# Minibinder variants against a Paraburkholderia SmpA/OmlA domain protein

The target is a lipoprotein SmpA/OmlA domain-containing protein from Paraburkholderia, or possibly one domain of it. Its binding site combines acidic strands and loops with a small hydrophobic patch on a helix.

Target sequence: MSRLRCYVPAACAMLAIGVTGCAARSPELLASRVSVGMSGQEVVQAIGQPDSEAQADGIRCFEYDFGRAVSQTRSVYFDAHQRVVEVDSEACDLSTMQRLAAH

Starting minibinder, 92 residues: QEWEIRMSPRMARLFEIFVDFFRDFARREGIDVRALSPREFARVLDRLGESIARSRVSPEYRRAGLRGHRIFARRARRDPAFRRILIEEVLQ

Backbone model:
């Protein structure tokens, strides 16, 4: 059964007032700062909160949408030990998460 | 096989706007989104994008609908699990 949930982190509420908009996220910055083996916290510190998170079979996946004229989505997959194992140029995909869970 | 997606407030807003356009479009065209084959669904998504572009709503609402279409229609074409979620939302 697939489910959709709105995600509202506590940090997001605090940042609504203090965020200046100086953090320029880009696909290039993600590629340069996100490496295999990083934790979710390290990824958030490096490139910020994801636009969406997907979860299936114990595998988590962060999605980033880079809002320019042409929308570009990147995904960061975490393994069962919560470490980055794969970065992809598409949204989080169920079949990929199932493959990673099969390790 | 459970599949969960959690969206940020910004992304959830884009999704809601996109679903609103889709629901209104399906109603106007008499489309039963549940009955569509994957190929028919892809064609409906193309027509929806054109409908959003020609909509007479506020410019900011139209832009949000177009951005949602670029993100969510692409995903729905590639991912059957996401397509099911989208259909469920449109039917509500």
């Amino acid at each position: 059964m697939s489910r959709l949930r709105c995600y509202v982190p506590a940090a997001c509420a605090m940042l609504a007032i203090g965020v200046t908009g100086c953090a320029a996220r880009s696909p290039e910055l993600l590629a340069s700062r996100v490496s295999v083996g990083m934790s979710g916290q390290e990824v958030v510190q490096a490139i910020g909160q994801p636009d969406s998170e997907a979860q299936a079979d114990g595998i988590r996946c962060f999605e980033y949408d880079f809002g320019r004229a042409v929308s570009q989505t990147r995904s960061v997959y975490f393994d069962a030990h919560q470490r980055v194992v794969e970065v992809d140029s598409e949204a989080c995909d169920l079949s990929t998460m199932q493959r990673l869970a099969a390790h | 096989q459970e599949w969960e997606i959690r969206m940020s407030p910004r992304m959830a807003r884009l999704f809601e706007i996109f679903v609103d356009f889709f629901r209104d479009f399906a109603r106007r065209e008499g489309i039963d989104v549940r009955a569509l084959s994957p190929r028919e669904f892809a064609r409906v998504l193309d027509r929806l994008g054109e409908s959003i572009a020609r909509s007479r709503v506020s410019p900011e609402y139209r832009r949000a609908g177009l951005r949602g279409h670029r993100i969510f229609a692409r995903r729905a074409r590639r991912d059957p699990a996401f397509r099911r979620i989208l259909i469920e939302e449109v039917l509500q």

In the starting design, the binder's strand (residues 4–7) pairs with the target strand around E53 and with the target's N-terminal segment. Binder helix 3 faces target E63, D65 and E90. All structures and binding effects here come from computation, not experiment.

Each variant is built on the parent, the best design so far, and replaces it only if predicted to bind better.

## I5→W

If you make I5→W in this binder, predicted binding goes down. Binder I5 lies in the strand, hydrogen bonding through its backbone to target R3 and R5 while its side chain rests on target L4. The variant cannot be placed reliably on the target. Isoleucine is β-branched and suits strands, and a bulky indole may crowd this pairing.

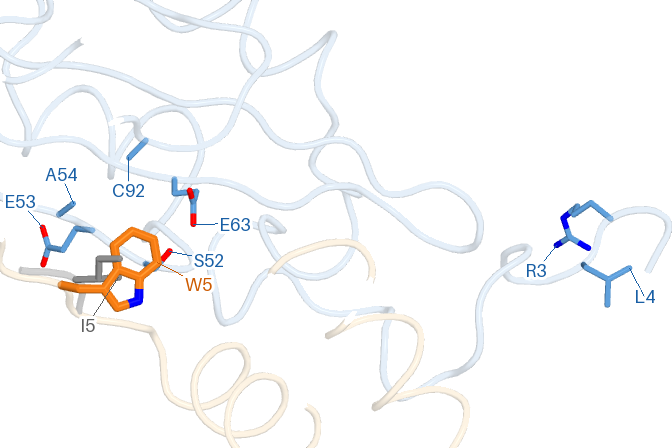
I5→W, with the old side chain in gray, the new one in orange, and target residues including R3, L4 and E53 in blue. The close-ups each come from a single predicted structure, whose polar contacts are dashed; the text follows the consensus of the predictions, so the two can differ.

## E2→L/M11→R

The E2→L/M11→R variant is predicted to bind less tightly than the parent. Binder E2, in the opening loop, only grazes the target, while M11 in helix 1 lies against target D51. An arginine near that aspartate looks attractive, yet no dependable complex emerges, and the loss cannot be assigned to either mutation.

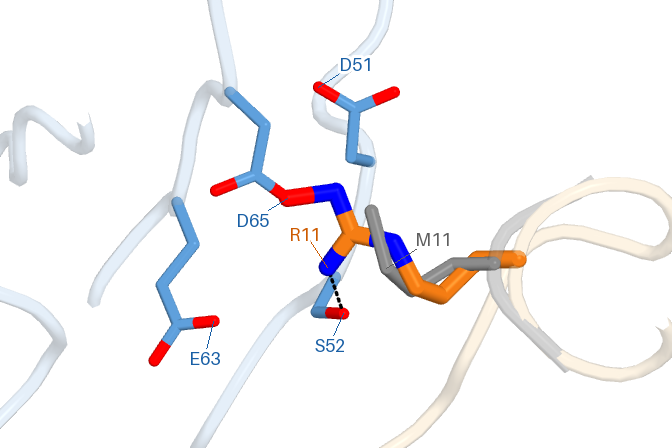
M11→R beside target D51, S52, E63 and D65.

## M7→V

Carrying M7→V, the binder is impaired in predicted binding. Binder M7 ends the strand, pairing with the backbone of target R5 and Y7 and touching target L4. The valine variant has no well-defined binding mode. Valine favors strands, but it may lack the reach and flexibility that methionine offers here.

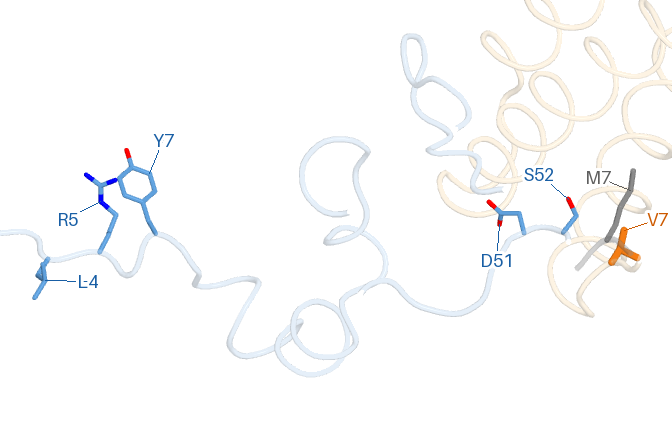
M7→V among target L4, R5, Y7, D51 and S52.

## E2→Q/R74→H

E2→Q/R74→H seems to matter little for computed binding. Binder Q2 skims target Q55, A56 and D57, much as glutamate does. In helix 3, the salt bridge from R74 to target E90 becomes a hydrogen bond from histidine, and binder A81 gains contact with target L94. Keeping a polar link to E90 may be enough, but neither mutation is carried forward.

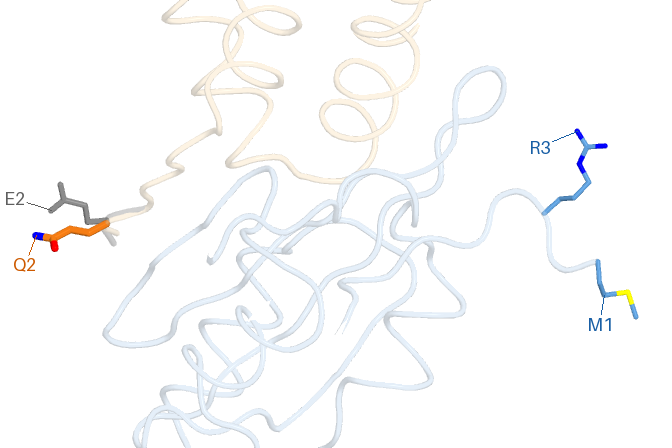
E2→Q near target M1 and R3.

## R78→Y

The R78→Y substitution reduces predicted affinity. Binder R78, at the end of helix 3, lies along target E90 and forms a salt bridge with it. With tyrosine, the binder's placement becomes uncertain. A neutral ring cannot supply the charge pairing, which is a plausible cause.

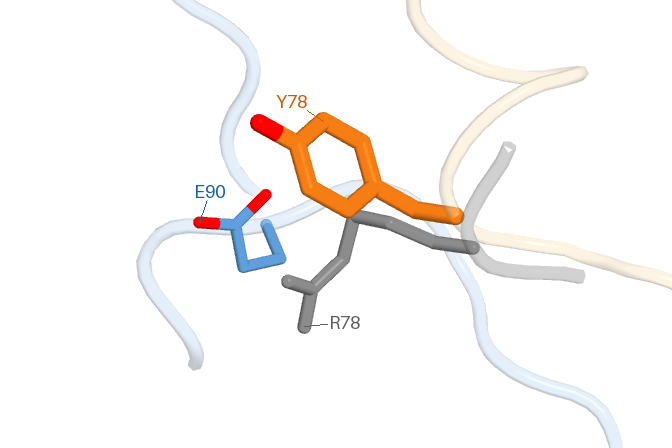
R78→Y next to target E90.

## M7→L/P9→E

The expectation is that M7→L/P9→E weakens binding. In the parent, strand residue M7 touches target L4, and P9 at the start of helix 1 touches target V8. No reliable complex shows what replaces these contacts. Branched leucine may fit poorly, or glutamate may be a poor partner for a nonpolar valine, but the two effects are not separated.

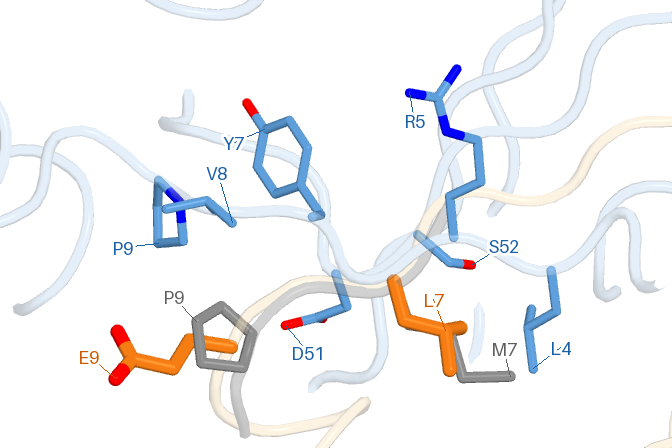
M7→L/P9→E with target residues including L4, Y7 and V8.

## S8→R

If you make S8→R, predicted binding goes up sharply. Binder S8, in the loop after the strand, contacts target D51 and hydrogen bonds to its backbone. Arginine gives up the serine side chain's hydrogen bond but keeps the main-chain pairing, and it lies against target P9 and Q49 as well as D51. Elsewhere, binder W3 gains contact with target A56, and binder A81 with target L94.

The longer side chain probably helps by covering more surface. Its charge also suits an acidic neighborhood, although no salt bridge is modelled. This variant becomes the parent.

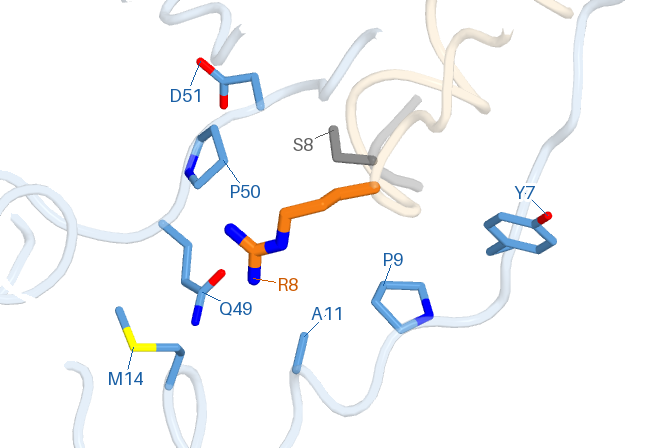
S8→R with target residues including P9, Q49, P50 and D51.

## W3→Q/R8→K

Taken as a pair, W3→Q/R8→K is predicted to bind far less tightly than the parent. Binder W3, just before the strand, nestles against target S2, A56 and L94, while R8 covers target P9, Q49 and D51. Glutamine removes an aromatic ring, and lysine keeps the charge but loses the flat guanidinium group. The variant has no trustworthy placement, and this pair alone cannot apportion the loss.

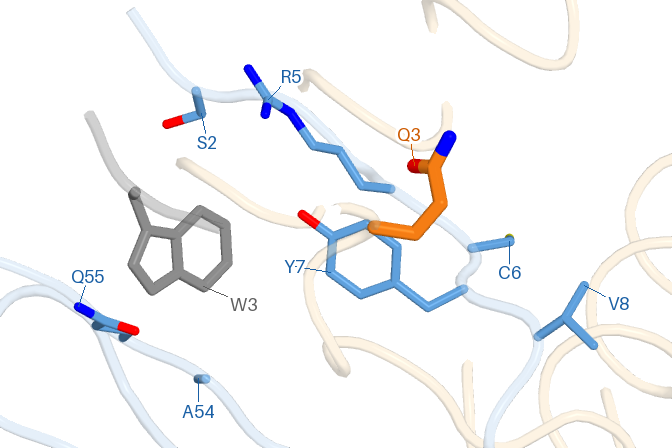
W3→Q laid onto the parent's pose, with target residues including S2, A54 and Q55.

## E2→P

Carrying E2→P, the binder is essentially unchanged in predicted binding. Binder E2 brushes target M1, R3, Q55 and A56, and proline stays in similarly faint contact with M1 and A56. This loop position appears too peripheral for its charge or flexibility to count for much. The parent keeps E2.

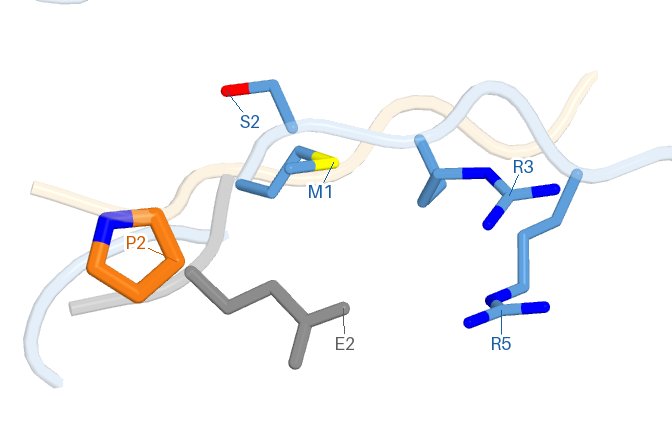
E2→P near target M1, S2, R3 and R5.

## W3→Q

W3→Q by itself seems to hurt computed binding badly. The parent's tryptophan contacts target S2, A56 and L94 and pairs with the backbone of target R3, whereas the variant finds no clear binding mode. A polar amide probably cannot replace the ring against L94. This mutation is enough to produce a large loss like that of W3→Q/R8→K, so the effect of lysine at position 8 remains unknown.

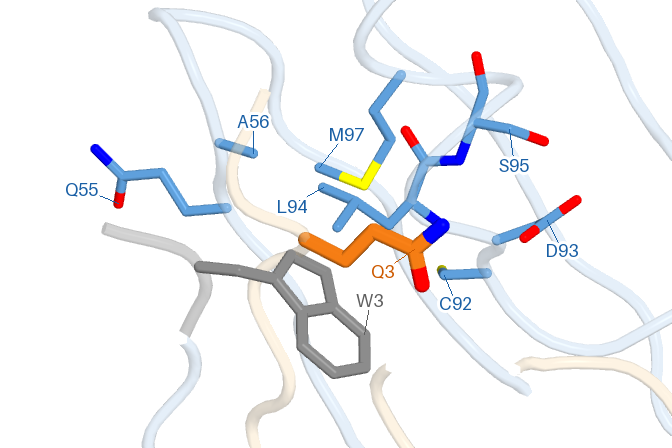
W3→Q laid onto the parent's pose, with target residues including A56, L94 and M97.

## F15→V

The F15→V substitution greatly reduces predicted affinity. Binder F15 reaches from helix 1 to target L4, and with valine the complex is no longer well defined. Valine is shorter and less suited to a helix, so it may both leave a gap at L4 and unsettle the binder's own fold.

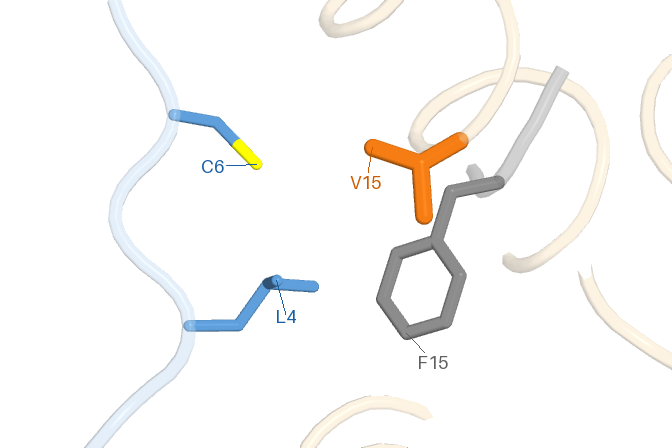
F15→V beside target L4 and C6.

## R6→T

R6→T is expected to leave binding about the same. Binder R6 lies against target Y7, hydrogen bonds to it, and pairs with the backbone of target E53. Threonine loses the Y7 contacts but keeps the pairing, and binder M7 gains contact with target S52. The backbone seems to matter most at this strand position. The parent keeps R6.

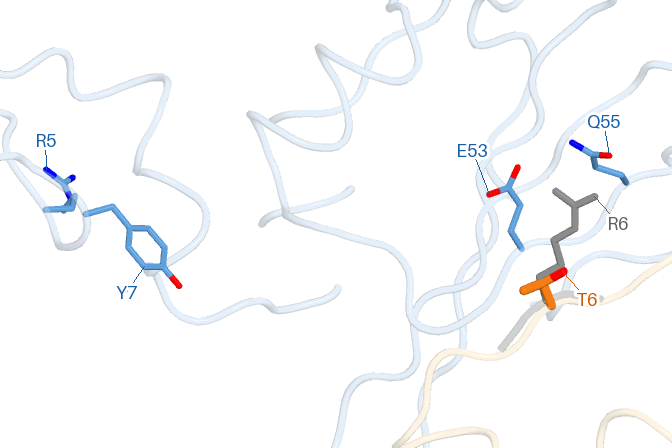
R6→T among target R5, Y7, E53 and Q55.

## W3→F

If you make W3→F, predicted binding rises by a large margin. Where tryptophan spreads across target S2, A56 and L94, phenylalanine settles on L94 and M97, the target's helical hydrophobic patch. Binder D79 now rests against target D93, and the close approach of their negative charges is relieved.

Given the loss with glutamine, the position appears to want a hydrophobic ring, and the smaller, wholly nonpolar one may fit best. The new parent carries W3→F/S8→R.

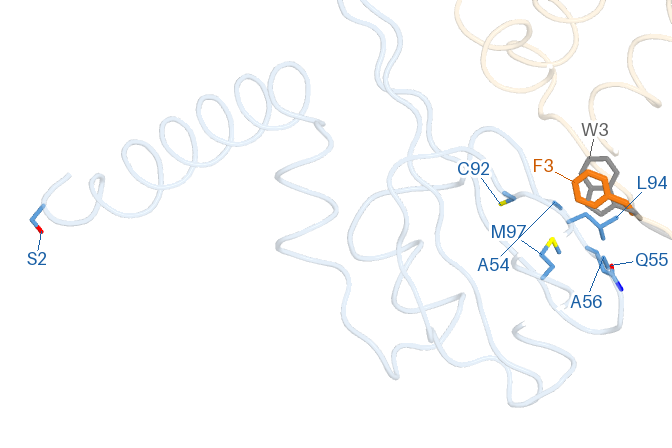
W3→F with target residues including A56, L94 and M97.

## I71→V/R74→Q

The I71→V/R74→Q variant is modelled as binding less tightly than the parent. In binder helix 3, I71 sits firmly on target D65, whereas the shorter valine only grazes D65 and S71. Q74 loses the salt bridge to target E90 and finds no lasting partner. Binder R78 also loses a salt bridge to target D93, and like charges draw together at binder R67 and target R68, and at binder D79 and target D93. The helix seems to lose some of its grip, though either mutation could be responsible.

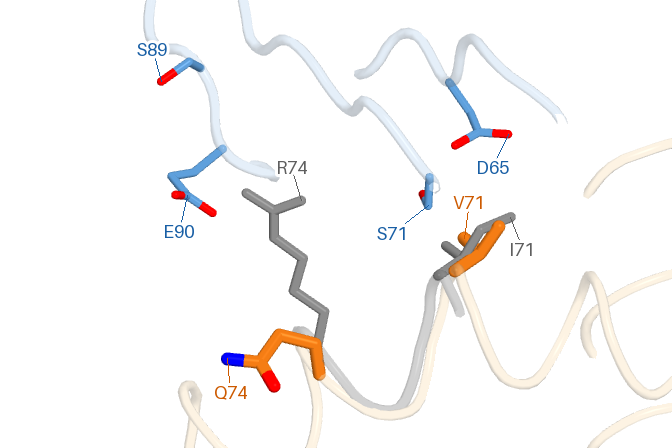
I71→V/R74→Q facing target D65, S71, S89 and E90.

## I71→Q

Carrying I71→Q, the binder is severely impaired in predicted binding. Glutamine still lies against target D65 and even adds a hydrogen bond to target S71, while binder R78 loses its salt bridge to target D93. These contacts do not readily explain so large a loss. One possibility is that shielding a polar amide from water costs more than the new bond returns.

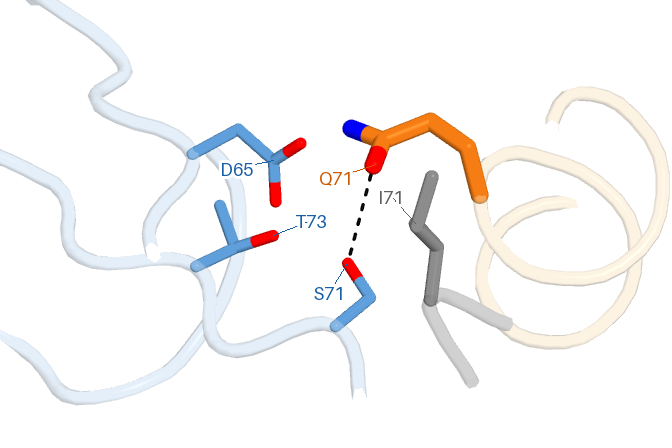
I71→Q beside target D65, S71 and T73.

## R67→V

R67→V seems to hurt computed binding. Binder R67 in helix 3 forms a salt bridge with target D65, while valine makes no persistent contact with the target. Binder R70 comes to lie along target R68, V70 and S71, but this apparently does not make up for the missing charge pair.

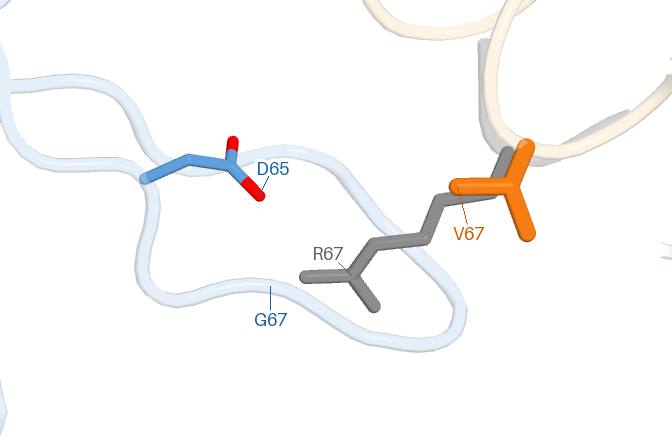
R67→V near target D65 and G67.

## F3→G/R67→L

The F3→G/R67→L double substitution sharply reduces predicted affinity. Glycine removes the ring that covers target L94 and M97, and leucine removes the charge that pairs with target D65. No convincing complex remains. Earlier variants show that both binder positions are sensitive, but their shares in this loss are unknown.

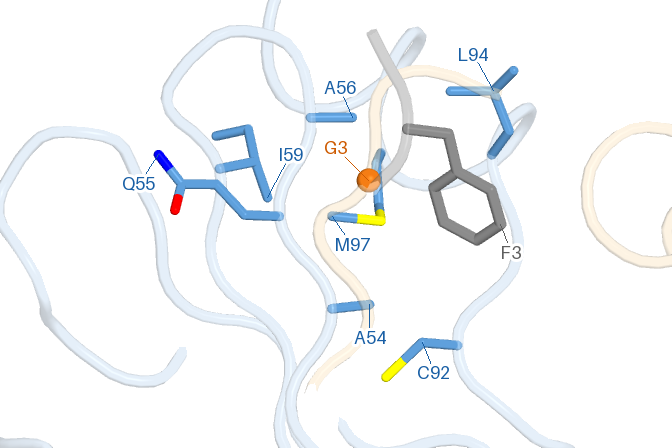
F3→G laid onto the parent's pose, with target residues including A56, L94 and M97.

## E2→P/R70→S

The prediction is that E2→P/R70→S strengthens binding. Binder P2 only skims target Q55 and A56, as glutamate does. In helix 3, R70 makes glancing contact with target A69 and S71, whereas serine hydrogen bonds to the backbone of S71. Binder M11 gains contact with target D65, and binder R67 with target R68.

A small, uncharged side chain may let the helix sit closer to this arginine-bearing target loop. E2→P alone is neutral on an earlier parent, which points toward R70→S, but serine is never tested alone, so the gain belongs to the pair. Both mutations are kept.

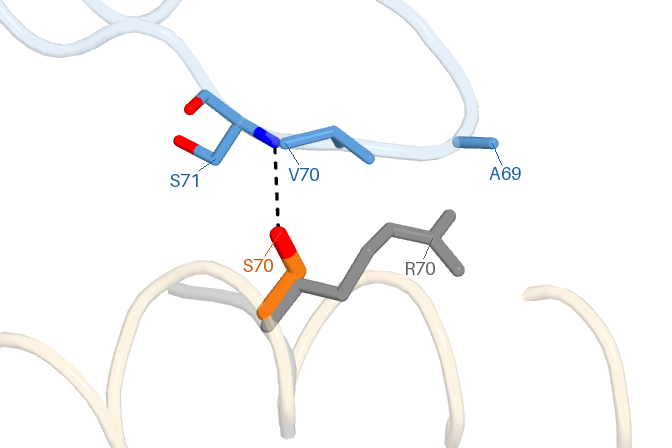
R70→S beside target A69, V70 and S71.

## E2→P/W3→F/S8→R/R70→S

The best design of the series carries these four mutations. It is predicted to bind far better than the starting design, and its interface is modelled with confidence.

Final sequence: QPFEIRMRPRMARLFEIFVDFFRDFARREGIDVRALSPREFARVLDRLGESIARSRVSPEYRRAGLRGHSIFARRARRDPAFRRILIEEVLQ

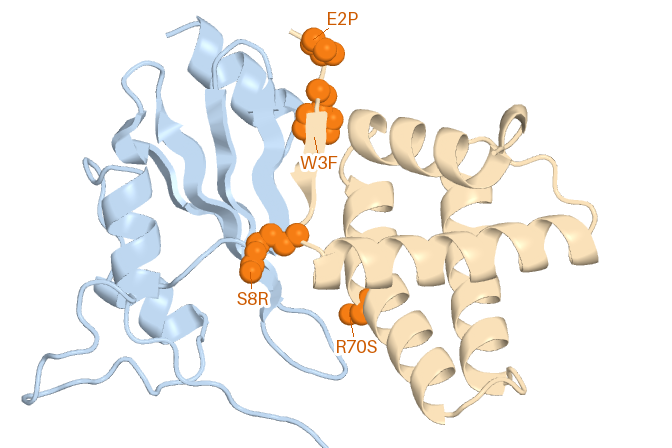
The whole final complex, with the target in pale blue, the binder in pale orange, and side chains that differ from the start as orange spheres.

## What this target wants from a binder

The predictions favor a short binder strand paired with the backbone of target E53 and Q55, with an anchor at each end. At binder position 3, phenylalanine is the best residue tried and covers target L94 and M97. At position 8, a long arginine lying over target Q49 and D51 does much better than serine. Position 6 tolerates threonine, and position 2 tolerates proline or glutamine.

Along binder helix 3, the favored design meets the target's acids with arginines: R67 pairs with target D65, and R74 and R78 with target E90. Binder R75 pairs with target E63 but is untested, and histidine may serve at position 74. Position 71 is best left as isoleucine, while a small hydrogen-bonding serine at 70 is favored in combination with P2.

The predictions argue against glutamine at binder positions 3 or 71, and against trading R67 or R78 for hydrophobic or aromatic residues. They also disfavor enlarging I5 or shortening M7 or F15, even though the contacts these residues make with the target's N-terminal segment are not part of the final modelled interface.